# Mutating a minibinder against carboxymuconolactone decarboxylase

The target is carboxymuconolactone decarboxylase from Sphingomonadales: MPRVHVPDEHQHDPSAYVWTAYAPEIGAAAANYSRTVYERSTLSLREMEAARIRTADINGCKLCLGMRAARDLPGHLERSGGDPSIAVTARSGDTPPPDEAFYEAVRNGDPEGLLSERERLLVEYADRFGSAPKSMDEDEPFWAQMHAAFSDAEIVDATFSIGSWVALGRLTHILDLDGVCMPTFADAAE

The starting minibinder is: NKKGSGKISPFGLFTRLAPYFAVVRDAKQAGRKVTEEEAQALLDRVAADFSNPKQREKALGVAREKLENPDADPYELSEKYAQ

Predicted complex (target, then binder):
């Protein structure tokens, strides 16, 4: 049950109601942040999904864990008022989309070595961002690896992207908006 | 150059147009009306923000009606035009 009131006619999509009915300017800014990440991030599709899924696992967001950007993002983005033609899914047309083995590897520590170095570093970054940010305060070896693999612009992009999933996925979990309404993303993906 | 279907939810219209709703609300709270010049500039910005022609027409419909009726509920307008 959502932790705030959601009328019966909105129980099929409690997030859409909660984001617009109580603090609509804040909710709109949050929606714009999320759309902009998906439209403008320069991470590859695999890189984005590695960081996003690791963050979703930490947040406990079942809806987020079930999402597959290649399948779901174009429809979701369009219905939410974004532009799928400029998003990572459109820009990644020549790159194979992540498969289920990839998604399992992100969550289980990648024992078979399926992740690239950039993907592995993004999983670690998302994990520490979401669960132990102070662990990075003096970790010069980690930052050396990050700067060897990513530009400053890419690091800032990844940091904003992970920040959006921490903030908005955790909000969804804490207010109990994803427990009953898991089909919301599937409906939007149509 | 393909665009999507033009489908957009009331949530999508509302949240994309929220900065423009704020312009109308802020003018009202300041005790003034949006001028015709300000209204046209707002509509030009709305048109520039939506690359999909069907979404653009829906968004312009919402924005025009909100400008004509500053007291209209923006989410109800978004529901009306999302169809």
């Amino acid at each position: 049950m959502p932790r705030v009131h959601v009328p019966d006619e909105h129980q099929h999509d409690p997030s859409a109601y909660v984001w617009t009915a109580y603090a609509p300017e804040i909710g709109a800014a949050a929606a714009n942040y999320s759309r902009t990440v998906y439209e403008r991030s320069t991470l590859s599709l695999r890189e984005m999904e590695a960081a996003r899924i690791r963050t979703a696992d930490i947040n406990g967001c079942k809806l987020c864990l079930g999402m597959r950007a290649a399948r779901d993002l174009p429809g979701h983005l369009e219905r939410s008022g974004g532009d799928p033609s400029i998003a990572v899914t459109a820009r990644s047309g020549d790159t194979p989309p992540p498969d289920e083995a990839f998604y399992e590897a992100v969550r289980n520590g990648d024992p078979e070595g399926l992740l690239s170095e950039r993907e592995r570093l993004l999983v670690e970054y998302a994990d520490r961002f979401g669960s132990a940010p102070k662990s990075m305060d003096e970790d010069e070896p980690f930052w050396a690896q990050m700067h060897a693999a990513f530009s400053d612009a890419e690091i800032v992009d990844a940091t904003f992207s992970i920040g959006s999933w921490v903030a908005l996925g955790r909000l969804t979990h804490i207010l109990d908006l994803d427990g009953v309404c898991m089909p919301t993303f599937a409906d939007a993906a149509e | 150059n393909k665009k999507g279907s033009g489908k957009i939810s009331p949530f999508g219209l509302f949240t994309r147009l929220a900065p423009y709703f704020a312009v109308v609300r802020d003018a009202k709270q300041a005790g003034r009306k949006v001028t015709e010049e300000e209204a046209q500039a707002l509509l030009d910005r709305v048109a520039a923000d939506f690359s999909n022609p069907k979404q653009r027409e829906k968004a312009l419909g919402v924005a025009r009606e909100k400008l004509e009726n500053p007291d209209a509920d923006p989410y109800e307008l978004s529901e009306k035009y999302a169809q």

All structures and outcomes here come from computed predictions, not from measurements.

## Design 1: G4->Y

Problem: Binder loop residue G4 only grazes the target's E78. What does G4->Y do?

Solution: The mutation is predicted to boost binding, and this design becomes the baseline. Y4 lies against the target's P84 and S85. The ring probably helps by covering surface that glycine cannot reach, and proline is a good partner for aromatic side chains.

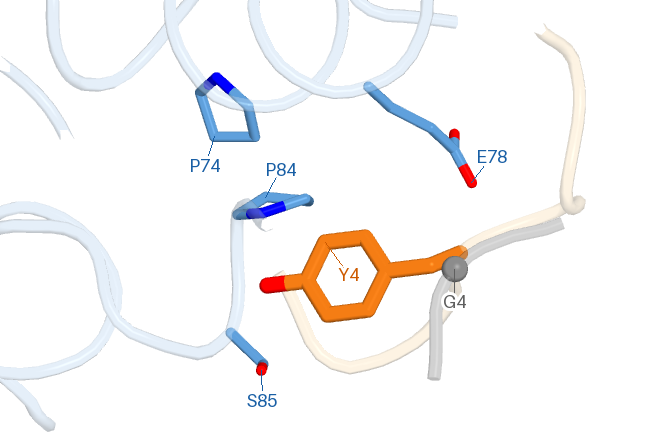
G4->Y near target P74, E78, P84 and S85, with the old side chain gray, the new one orange and target residues blue. The close-ups each come from a single predicted structure, whose polar contacts are dashed; the text counts only contacts that most of the models share.

## Design 2: R16->Y

Problem: In the binder's first helix, R16 rests against the target's like-charged R35 and against G81, whose backbone it hydrogen-bonds. How does R16->Y compare?

Solution: Predicted binding is about the same, so R16 stays. Y16 still touches R35 and G81, but the G81 hydrogen bond disappears, as does the bond from binder T15 to R35. These losses may offset any relief of charge repulsion.

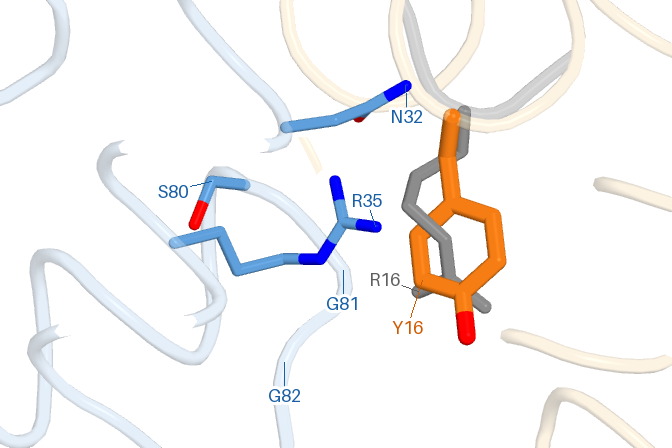
R16->Y beside target R35, S80 and G81.

## Design 3: Y4->D

Problem: The binder's Y4 covers target P84 and S85. What happens with Y4->D?

Solution: Aspartate is predicted to diminish binding, and Y4 is retained. No reliable pose emerges. A short, charged side chain probably cannot replace the ring's broad contact with proline.

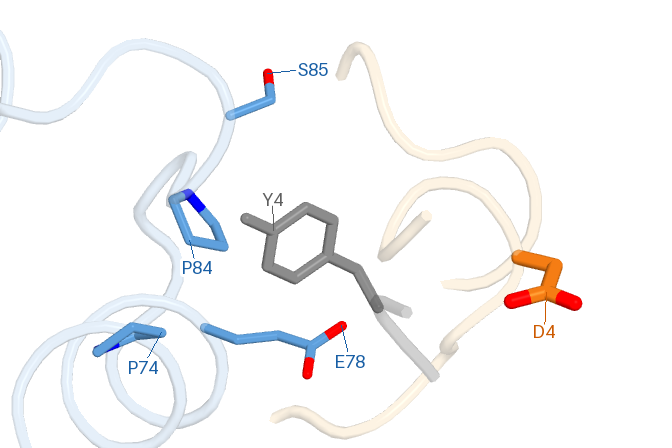
Y4->D overlaid on the earlier pose, near target E78, P84 and S85.

## Design 4: Y4->L, I8->E, F14->S

Problem: Binder Y4 contacts target P84 and S85, I8 contacts G81, and F14 contacts T20 and P24. What follows from combining Y4->L, I8->E and F14->S?

Solution: Together they are predicted to diminish binding sharply, so none is kept. The binder's placement becomes uncertain. Each mutation removes nonpolar surface from a contact, a plausible cause, but their effects cannot be separated.

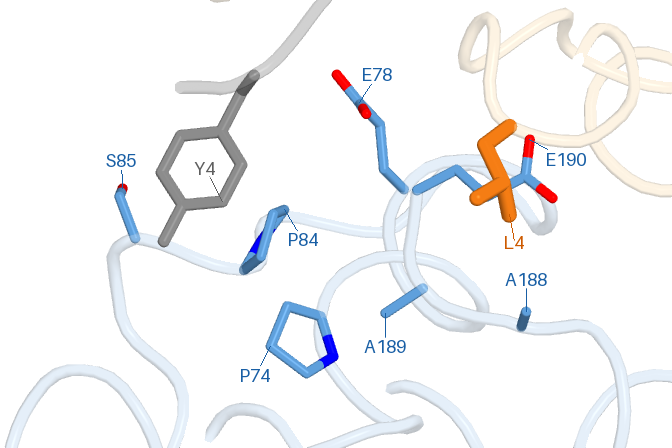
Y4->L overlaid on the earlier pose, near target E78, P84 and S85.

## Design 5: G6->Y, S51->N, Y75->D

Problem: The binder's G6 backbone hydrogen-bonds to target E78, its loop residue S51 bonds to D83, and Y75, in its fourth helix, leans on T20. How do G6->Y, S51->N and Y75->D fare?

Solution: The baseline stands, because the set is predicted to diminish binding greatly. There is no dependable pose to inspect. Replacing glycine might strain the loop, and aspartate might suit the T20 surface poorly, but neither idea is tested alone.

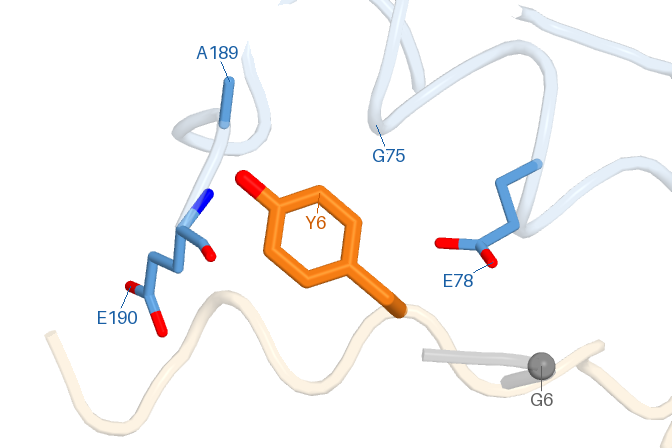
G6->Y overlaid on the earlier pose, near target G75 and E78.

## Design 6: R16->M

Problem: Binder R16 hydrogen-bonds to target G81 while lying close to the positive R35. What is the effect of R16->M?

Solution: Methionine is predicted to boost binding and joins Y4 in the baseline. M16 keeps the packing against R35 and G81, without the hydrogen bond or the like charge. Neutrality is unlikely to be the whole explanation, given the tyrosine result. A slender, flexible side chain may also fit this space well.

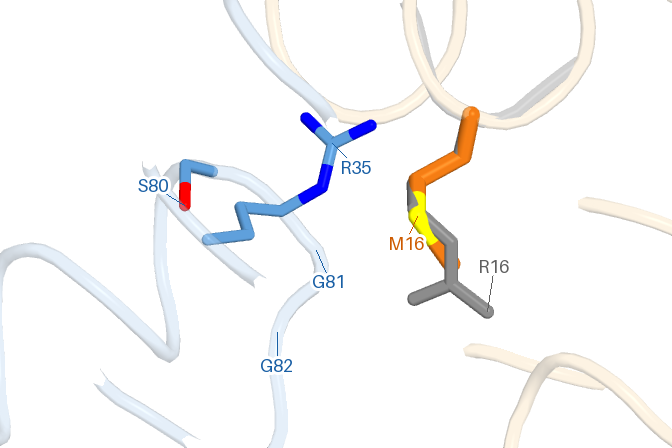
R16->M beside target R35, S80 and G81.

## Design 7: F11->M, T15->V, F50->Q

Problem: In the binder's first helix, F11 nestles among target A16, W19, T20 and A31, while T15 touches A28 and A31 and hydrogen-bonds to R35. Binder loop residue F50 brushes G81. What do F11->M, T15->V and F50->Q do together?

Solution: They are predicted to diminish binding substantially and are dropped. M11 reaches only A16 and W19, V15 touches only A31, and Q50 still just brushes G81. Binder M16 also loses R35, and S51 loses its bond to D83. Thinner packing and the missing threonine hydroxyl are plausible contributors.

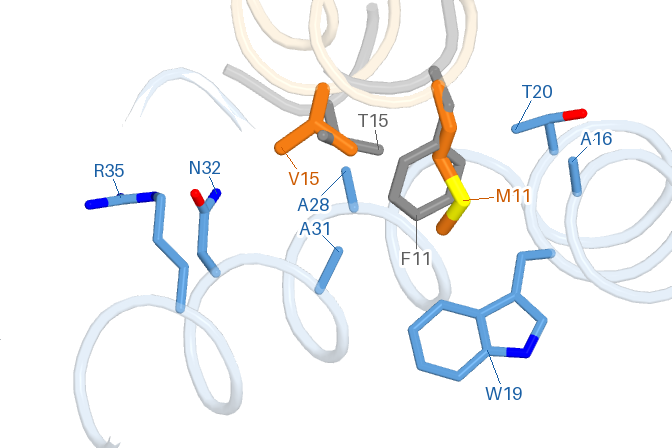
F11->M and T15->V among target A16, W19, T20, A28, A31 and R35.

## Design 8: Q29->E

Problem: Q29, in the binder's first helix, has no lasting contact with the target. Does Q29->E matter?

Solution: Predicted binding is essentially unchanged, and Q29 remains. E29 makes no lasting contact either, so its charge probably sits too far from the target to count.

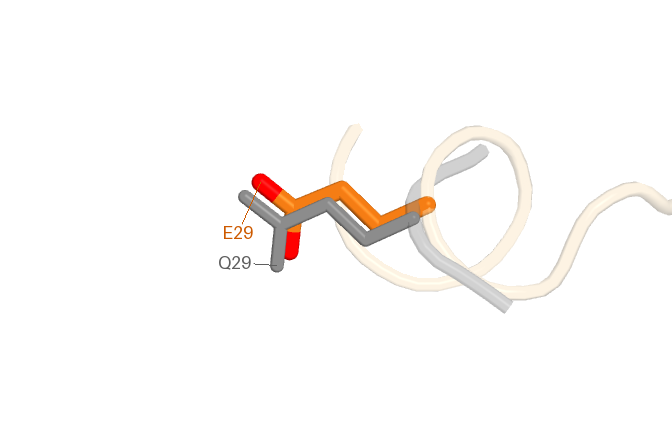
Q29->E, with no target residue near enough to draw.

## Design 9: S9->W

Problem: Binder loop residue S9 hydrogen-bonds to the backbone of target R79, including through its own backbone. What does S9->W bring?

Solution: Tryptophan is predicted to diminish binding severely, so serine stays. The complex has no trustworthy pose. Such close backbone pairing probably leaves little room for a bulky ring.

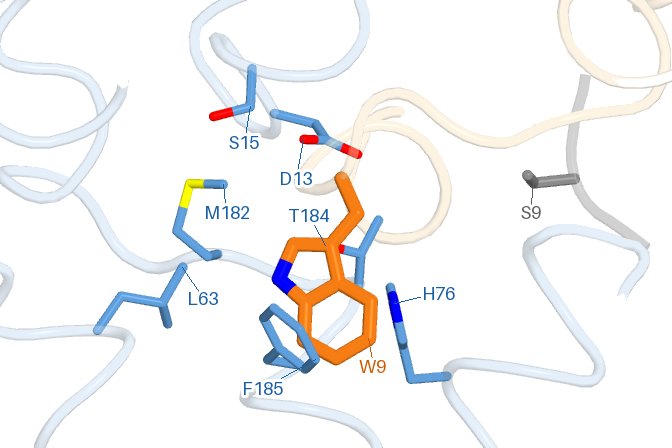
S9->W overlaid on the earlier pose, near target D13, S15, H76 and F185.

## Design 10: M16->L

Problem: The binder's M16 sits against target R35 and G81. How does M16->L compare?

Solution: This swap is predicted to diminish binding greatly, and M16 is kept. L16 touches the same residues, so local contacts do not explain the drop. Elsewhere, binder Y4 trades target S85 for E78, and S51 loses its bond to D83. Leucine's branching may shift how the binder sits.

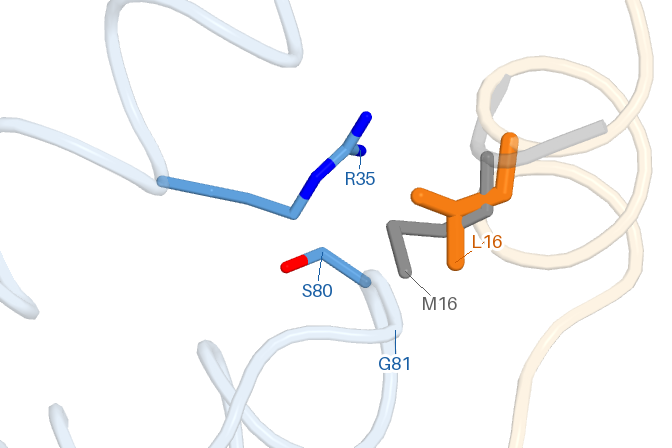
M16->L beside target R35, S80 and G81.

## Design 11: F11->M, T15->V, R25->E

Problem: Binder F11 contacts target A16, W19, T20 and A31, and binder T15 contacts A28, A31 and R35. The binder's R25, on the same helix, forms a salt bridge with the target's E25. What comes of F11->M, T15->V and R25->E?

Solution: The trio is predicted to diminish binding markedly, leaving the baseline as it is. M11 again reaches only A16 and W19. V15 touches A28, A31 and N32 but cannot hydrogen-bond through its side chain. The salt bridge is gone, and the new glutamate may repel the target's E25. With F11->M and T15->V shared by design 7, the cost of the charge reversal itself is unknown.

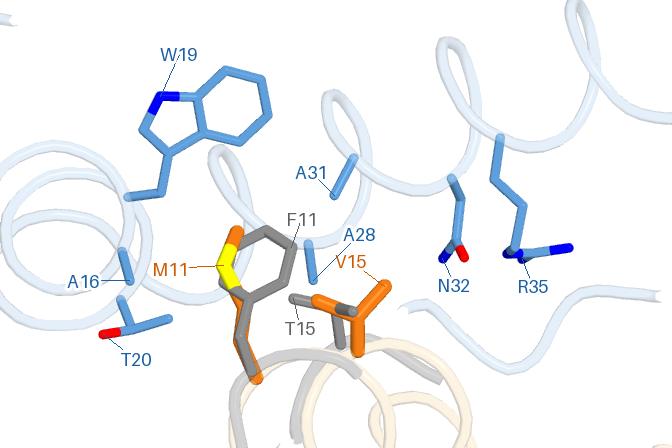
F11->M and T15->V among target A16, W19, A28, A31, N32 and R35.

## Design 12: F14->T, M16->K, Y20->L

Problem: In the binder's first helix, F14 touches target T20 and P24, M16 touches R35 and G81, and Y20 has no lasting target contact. What results from F14->T, M16->K and Y20->L?

Solution: The combination is predicted to boost binding, and all three enter the baseline. T14 keeps only T20, L20 stays clear of the target, and binder Y75 gains target H10. K16 retains the packing and restores the hydrogen bond to G81, though it brings a positive charge back beside R35. Its slender, flexible shape may matter more than its charge, but no single mutation can be credited.

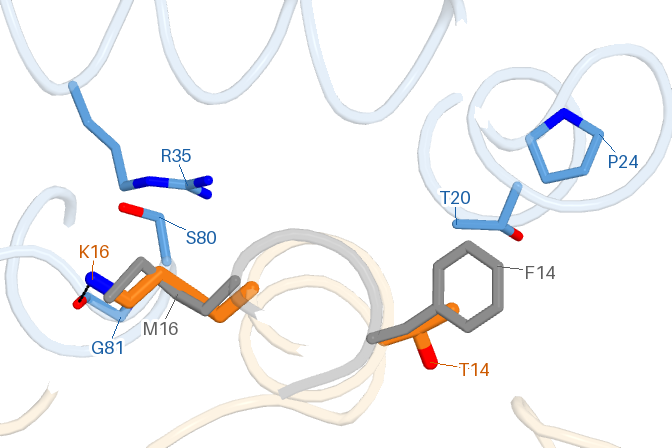
M16->K and F14->T near target T20, P24, R35 and G81.

## Design 13: F11->V

Problem: Binder F11 now packs against target A16, W19 and A31. What does F11->V do?

Solution: Valine is predicted to diminish binding steeply, so F11 stays. V11 keeps A16 and picks up F185, but loses W19 and A31. This patch apparently needs the ring's size and reach, which also fits the reduced contacts of methionine here.

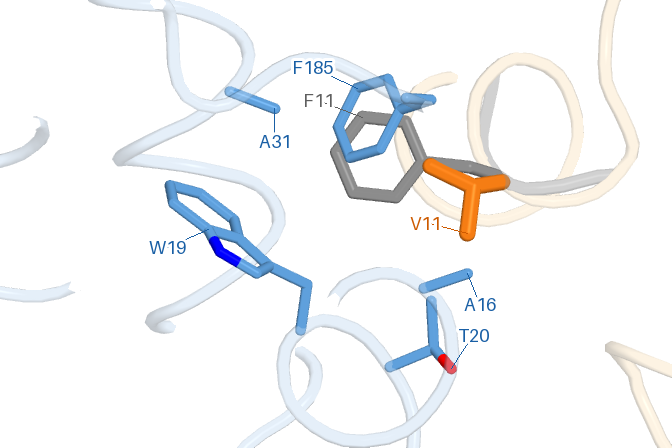
F11->V among target A16, W19, A31 and F185.

## Design 14: P19->D, V62->A, Y75->I

Problem: Binder P19, in the first helix, and V62, in the third, make no lasting target contact, while Y75 touches target H10 and T20. How do P19->D, V62->A and Y75->I fare?

Solution: This set is predicted to boost binding and becomes the baseline. I75 gives up H10 and settles against Y17, T20 and A21, while binder A22 now touches target E25. D19 and A62 remain away from the target. Isoleucine may suit this largely nonpolar patch, though removing a helix proline or shrinking residue 62 could also help indirectly.

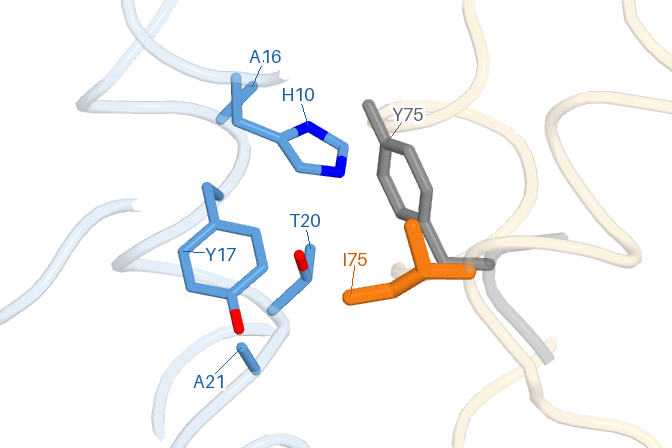
Y75->I near target H10, Y17, T20 and A21.

## Design 15: Y4->R, S5->Y, K16->E

Problem: Binder Y4 covers target P84 and S85, S5 hydrogen-bonds to E78 through backbone and side chain, and K16 lies against R35 while bonding to G81. What happens with Y4->R, S5->Y and K16->E?

Solution: These mutations are predicted to diminish binding heavily and are not adopted. No reliable pose is found. Glutamate could in principle pair with R35, but any such gain may be outweighed by changing the loop's contacts or losing the G81 bond. The cause is not isolated.

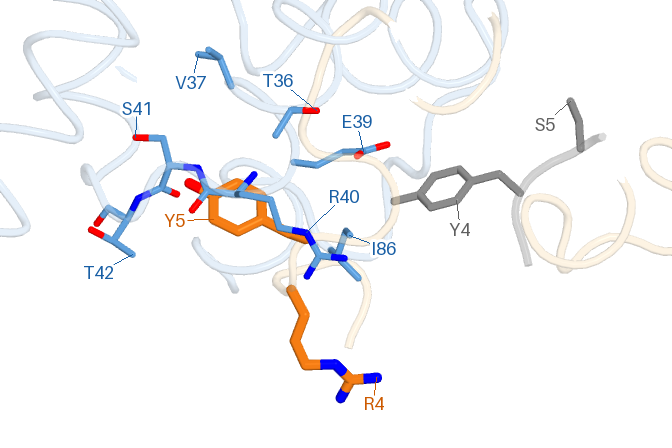
S5->Y and Y4->R overlaid on the earlier pose, near target E39, R40 and I86.

## The resulting binder

Design 14 is the best overall, with a confidently modelled interface and far stronger predicted binding than the start. It carries G4->Y, F14->T, R16->K, P19->D, Y20->L, V62->A and Y75->I.

Its sequence is: NKKYSGKISPFGLTTKLADLFAVVRDAKQAGRKVTEEEAQALLDRVAADFSNPKQREKALGAAREKLENPDADPIELSEKYAQ

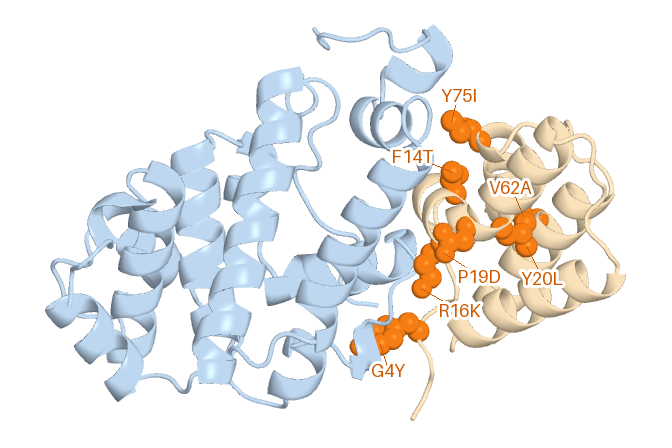
The final complex, with the target pale blue, the binder pale orange and side chains that differ from the start as orange spheres.

## What this target wants

In the binder's opening loop, the predictions favor tyrosine at position 4 against target P84 and S85, and a small serine at 9 beside R79. Binder S5, G6 and Q55 hydrogen-bond to target E78, I8 covers G81, and S51 bonds to D83, though these roles are not tested singly.

Along the first helix, they favor a large aromatic at 11 against target A16, W19 and A31. Position 16 does best with a slender, flexible side chain beside R35 and G81: methionine, or lysine as part of a combination. The best design also keeps T15's hydroxyl for target R35 and R25's positive charge for target E25, and places a nonpolar isoleucine at 75 against target Y17, T20 and A21.

The predictions argue against aspartate at 4, tryptophan at 9, valine at 11 and leucine at 16. They also disfavor the tested combinations that alter several of the opening loop's contacts or replace F11 and T15 together.